The target was a DUF6881 domain-containing protein from Enterobacterales.

Target sequence: MKYIKVHWDHLFDDEPTELYSEIDDSRYEVRKVEVFSTGELIFSDQSTPKDISTLGELPIPSLNEINKDSQFKAIYIDADEFENVWIKAIKK

Starting antibody Fv, numbered sequentially along each chain: VH: QVQLVQSGAEVKKPGASVKVSCKAFGYSITMNFMHWVRQAPGQGLEWVGWIYAISGVTNYAQKFQGRVTMTRDTSISTAYMELSRLRSDDTAVYYCARQSFTRPRFDIWGQGTMVTVSS VL: DIQMTQSPSSVSASVGDRVTIACRASESIYSNLNWYQQRPGKAPQLLIYAASNLYSGVPSRFSGSGSGTDFTLTINSLQPEDFATYYCQQLYRQRSTFGGGTKLEIK

Every structure and binding outcome described here was predicted by computer rather than measured.

The first mutant combined heavy R105Y with light I29V. Heavy R105, in CDR-H3, formed salt bridges with target D14 and E15, while light I29 had no stable target contact. The mutant ranked far lower than the starting design. It could not be placed reliably on the target, plausibly because a neutral tyrosine could not balance two carboxylates as arginine had.

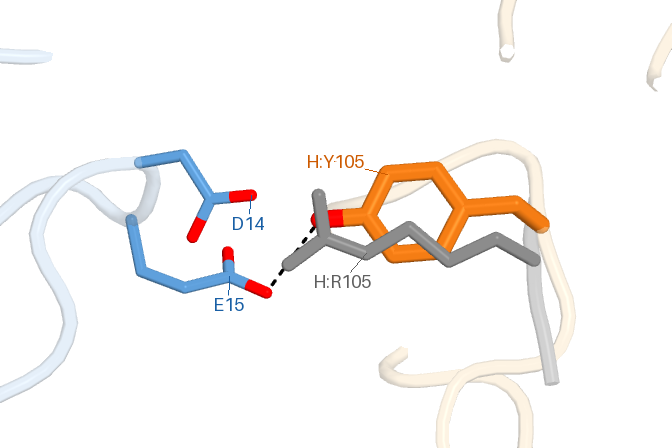
Heavy R105Y beside target D14 and E15, with the old side chain gray, the new one orange and target residues blue. Here and below, any dashes link polar atoms that lie close in one sampled model; some don't hold up in repeat predictions, and the text doesn't count them.

Heavy M31E/Y52L changed a CDR-H1 methionine that lay against target P61, I66 and F72, and a CDR-H2 tyrosine that rested on target L58. The pair was predicted to weaken binding. No dependable pose emerged, but a charge on a hydrophobic patch, the loss of an aromatic ring, or both could have been responsible.

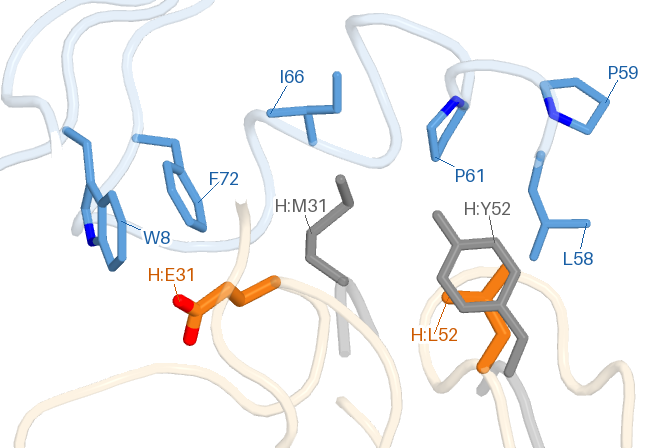
Heavy M31E/Y52L with target L58, P61, I66 and F72.

Next came heavy I54L with light N32I. Heavy I54, in CDR-H2, contacted target P61 and E65, and light N32, in CDR-L1, grazed target D51. The result was a predicted loss. With the pose uncertain, altered branching in the heavy side chain and lost polarity in the light one both remained possible causes.

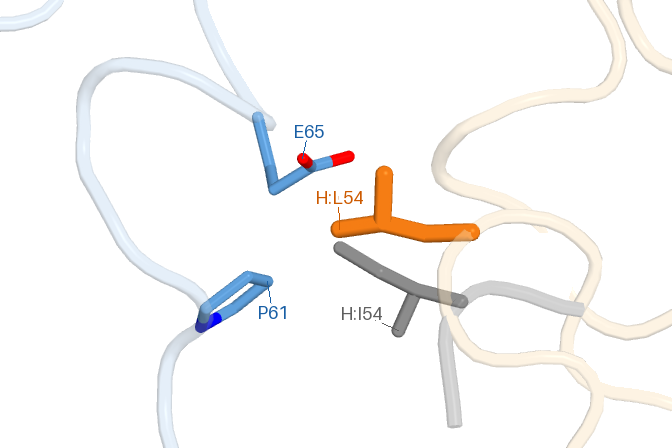
Heavy I54L near target P61 and E65.

Heavy N32S/R105Y replaced an asparagine without a consistent target partner and, again, the arginine that bridged to target D14 and E15. It was expected to reduce affinity sharply, and its placement was unresolved. Two large losses sharing heavy R105Y pointed toward the arginine, though neither isolated it.

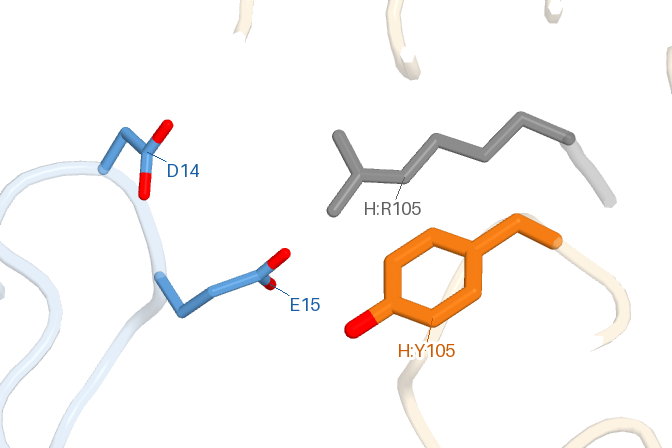
Heavy R105Y with target D14 and E15.

Heavy S100R was paired with light S56A. The heavy serine, in CDR-H3, hydrogen-bonded to target E15, and the light serine, in CDR-L2, skimmed target D13 and D14. This mutant ranked far lower and gave no trustworthy pose. Arginine could in principle have paired with the glutamate, but it may have been too bulky for a site occupied by a small hydroxyl.

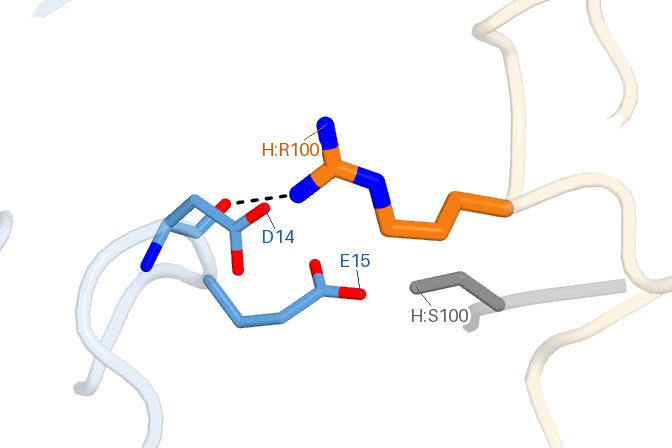
Heavy S100R beside target D14 and E15.

Heavy Y52N/R105V exchanged both the ring on target L58 and the arginine at target D14 and E15. A large predicted loss followed. The new contacts could not be established, but asparagine probably covered the leucine poorly, and valine, like tyrosine, offered the acids no positive charge.

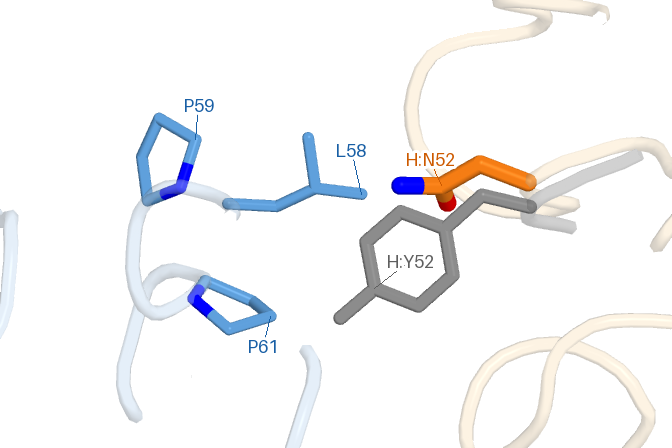
Heavy Y52N, laid onto the earlier design's pose, with target L58, P59 and P61.

Heavy T30S and light L33F altered CDR-H1 and CDR-L1 at positions that had no lasting contact with the target. They were predicted to strengthen binding greatly, and both were carried forward in the best design so far. Heavy S30 lay against target D69 and hydrogen-bonded to it, while light F33 stayed out of contact. Elsewhere, heavy I54 reached target I66, and target E15 gained a salt bridge from heavy R98 and packing from heavy T102. The smaller serine may have let the heavy loops settle closer, although an indirect effect of light F33 was also possible.

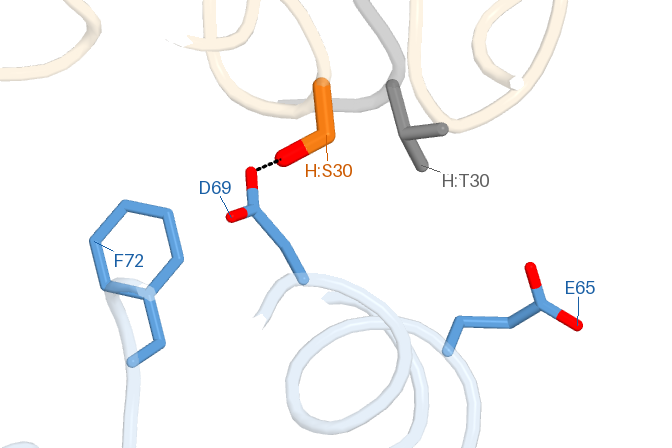
Heavy T30S with target E65, D69 and F72.

On that background, heavy P104L was combined with light Q94L. The CDR-H3 proline had no regular target contact, and the CDR-L3 glutamine only brushed target E57 and L58. The mutant ranked higher, and both replacements were kept. Light L94 nestled against those two target residues, while heavy L104 just reached target E57. Leucine likely suited target L58 and the nonpolar stem of E57, though removing a proline could also have relaxed the loop. The gain came despite a lost hydrogen bond between light S56 and target D13.

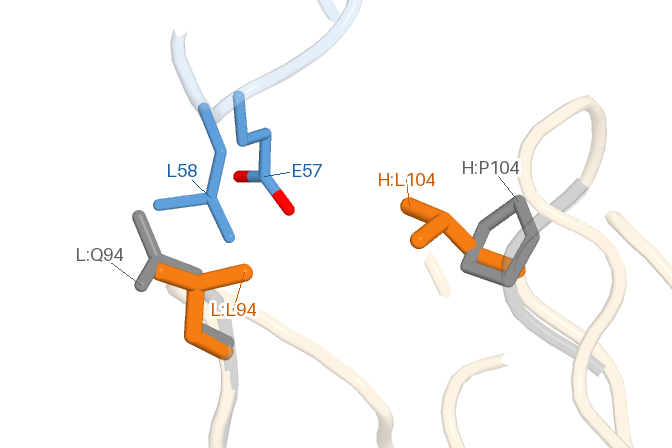
Light Q94L and heavy P104L beside target E57 and L58.

Light Y55F/Y92D changed two peripheral tyrosines, which lightly touched target D14 and K50, respectively. It ranked below the best design so far. Light F55 kept its marginal contact, but light D92 formed no salt bridge with the lysine. Light R93 took over from light L94 against target E57, suggesting an unhelpful shift in CDR-L3.

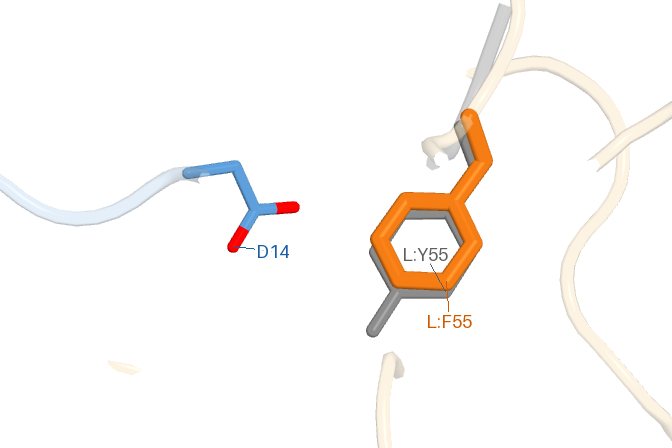
Light Y55F near target D14.

Heavy Y27F/F101L involved two aromatic residues: the CDR-H1 tyrosine leaned on target F12, and the CDR-H3 phenylalanine sat among target W8, L19 and F72. Binding was predicted to weaken greatly. Heavy F27 no longer held target F12. Heavy L101 retained target W8 and F72 and added a backbone hydrogen bond to target E15, but lost target L19. Poorer hydrophobic packing at either site could have explained the decline.

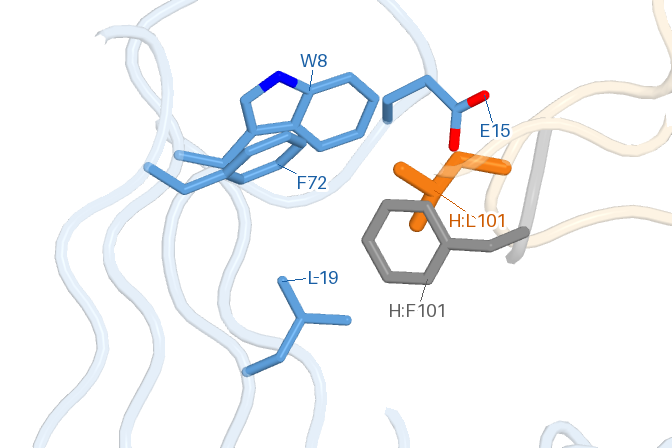
Heavy F101L among target W8, E15, L19 and F72.

Heavy F33M was tried with light N32Y. Heavy F33 pressed against target L58, and light N32 by then lay at the fringe of target K50. The outcome was a large predicted loss. Heavy M33 still met target L58, and light Y32 both contacted target K50 and hydrogen-bonded to its backbone. However, heavy Y27, S28 and S30 lost contacts with target F12, Q71 and D69, respectively, so the local gains may have come at the cost of displacing CDR-H1.

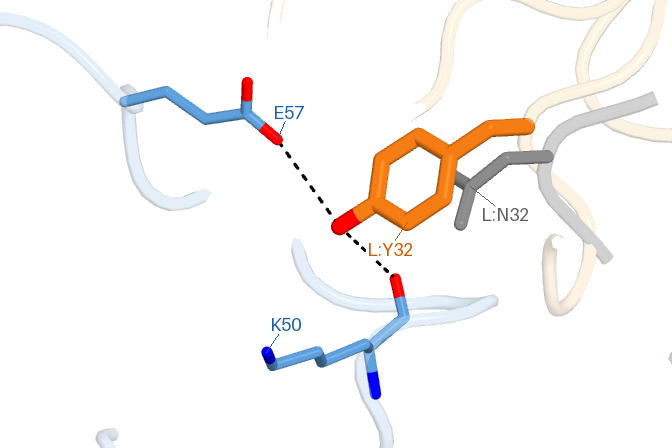
Light N32Y with target K50 and E57.

Another mutant carried heavy T102K and light S31Y. The threonine hydrogen-bonded to target E15 and rested on target P16, while the serine sat against target D51. It ranked far lower, with no well-defined binding geometry. Either larger side chain might have crowded a close contact, even though lysine's charge matched the acidic surroundings.

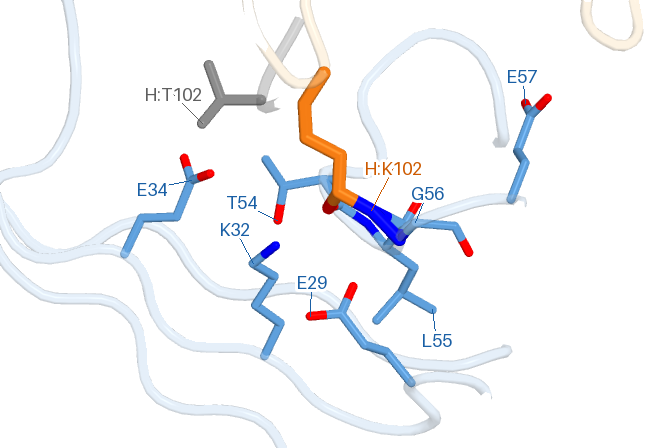
Heavy T102K with target E29, K32, E34, T54 and E57.

Heavy S30Y/N32D revisited the serine bonded to target D69, along with an asparagine that made no persistent target contact. The pair was expected to enhance affinity and became part of the best design so far. Heavy Y30 spread across target E65, I66, D69 and F72 and hydrogen-bonded to the backbone of target E65. Heavy S28 also gained a hydrogen bond to target Q71. The tyrosine's broad ring and polar tip offered the likeliest explanation, although heavy D32, itself without a steady partner, may have shaped the loop.

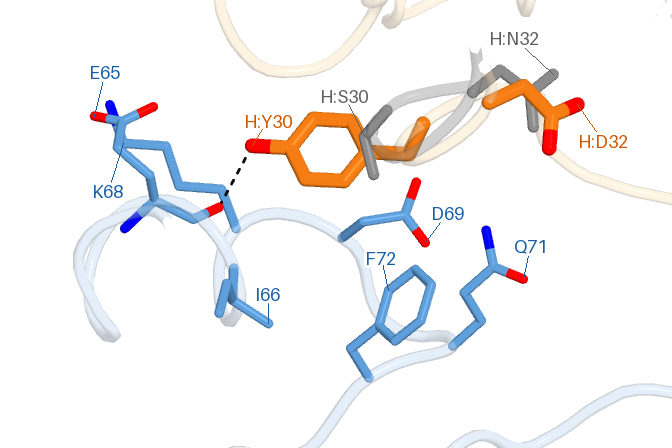
Heavy S30Y/N32D with target E65, I66, D69, Q71 and F72.

Heavy I108Y and light N32L replaced residues in glancing contact with target F12 and K50, respectively. Predicted binding was essentially unchanged, and neither was kept. Heavy Y108 engaged target F12 more fully, light L32 remained marginal, and light S31 lost a hydrogen bond to target D51. These effects may have cancelled.

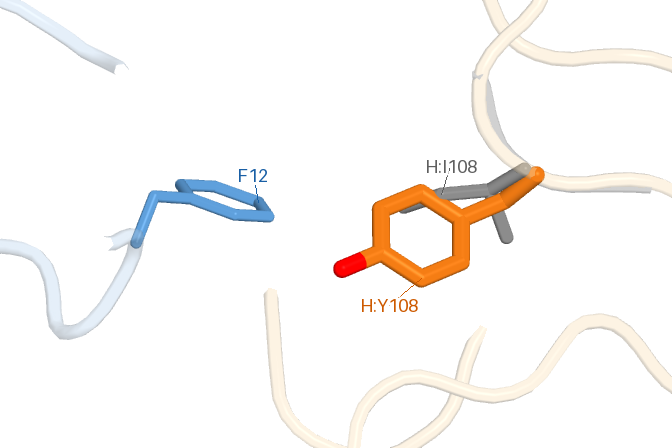
Heavy I108Y beside target F12.

Heavy Y27L with light L94N changed the tyrosine on target F12 and the leucine on target E57 and L58. This combination was expected to reduce affinity. Heavy L27 still contacted target F12, but heavy V2 no longer did, and heavy R98 lost its salt bridge to target E15. Light N94 scarcely reached either of the leucine's partners. Looser packing at one or both sites was a plausible cause.

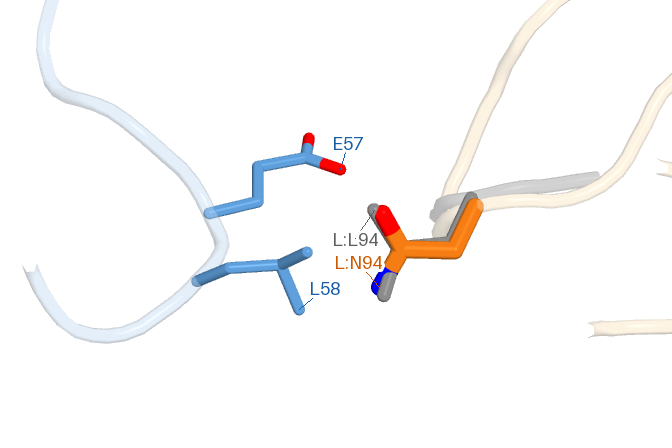
Light L94N near target E57 and L58.

Heavy F33M with light L94R replaced two residues that shared target L58, the leucine also contacting target E57. The mutant ranked lower. Light R94 preserved that packing and added hydrogen bonds to target Y28 and the backbone of target E57, whereas heavy M33 only grazed target L58. Both mutants containing heavy F33M had lost ground, suggesting that the rigid ring mattered, but the arginine's own effect was unresolved.

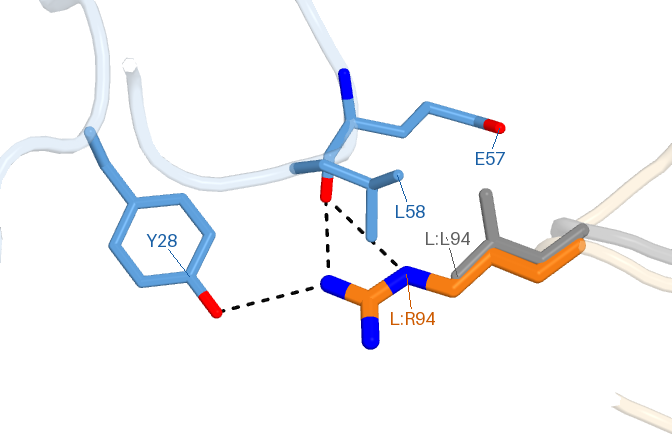
Light L94R with target Y28, E57 and L58.

The best design overall carried heavy T30Y/N32D/P104L and light L33F/Q94L. It ranked far higher than the start, and its interface was predicted with confidence.

Final sequence: VH: QVQLVQSGAEVKKPGASVKVSCKAFGYSIYMDFMHWVRQAPGQGLEWVGWIYAISGVTNYAQKFQGRVTMTRDTSISTAYMELSRLRSDDTAVYYCARQSFTRLRFDIWGQGTMVTVSS VL: DIQMTQSPSSVSASVGDRVTIACRASESIYSNFNWYQQRPGKAPQLLIYAASNLYSGVPSRFSGSGSGTDFTLTINSLQPEDFATYYCQQLYRLRSTFGGGTKLEIK

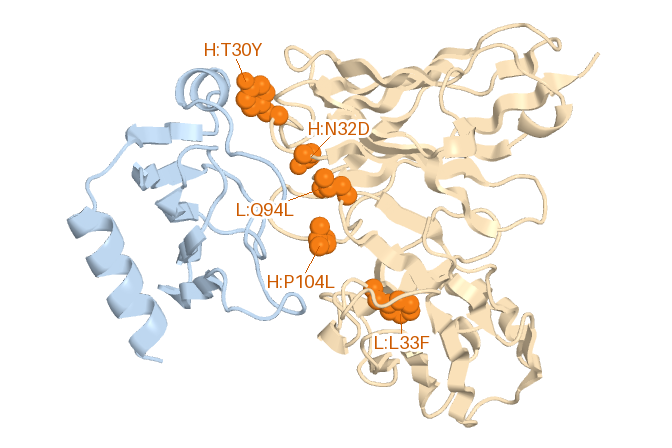
The final complex, with the target pale blue, the binder pale orange and side chains that differ from the start as orange spheres.

Taken together, the predictions favored a CDR-H3 that met the target's acids with well-placed charges and small hydroxyls. Heavy R98, R103 and R105 paired with target E15, E34 and D14, respectively, and heavy S100 and T102 hydrogen-bonded to target E15.

They also favored aromatic and aliphatic side chains on the hydrophobic patches. Heavy F101 covered target W8, L19 and F72, and heavy Y27 lay on target F12. Heavy Y30, M31 and I54 gathered around target I66, while heavy F33, heavy Y52 and light L94 shared target L58.

Because replacements always came in pairs, each positional preference remained an inference. Within that limit, the predictions argued against neutralizing heavy R105, putting long basic side chains at heavy 100 or 102, charging heavy 31, or giving up the rings at heavy 33, 52 and 101. They favored added contacts that left this core of charges and hydrophobic packing in place.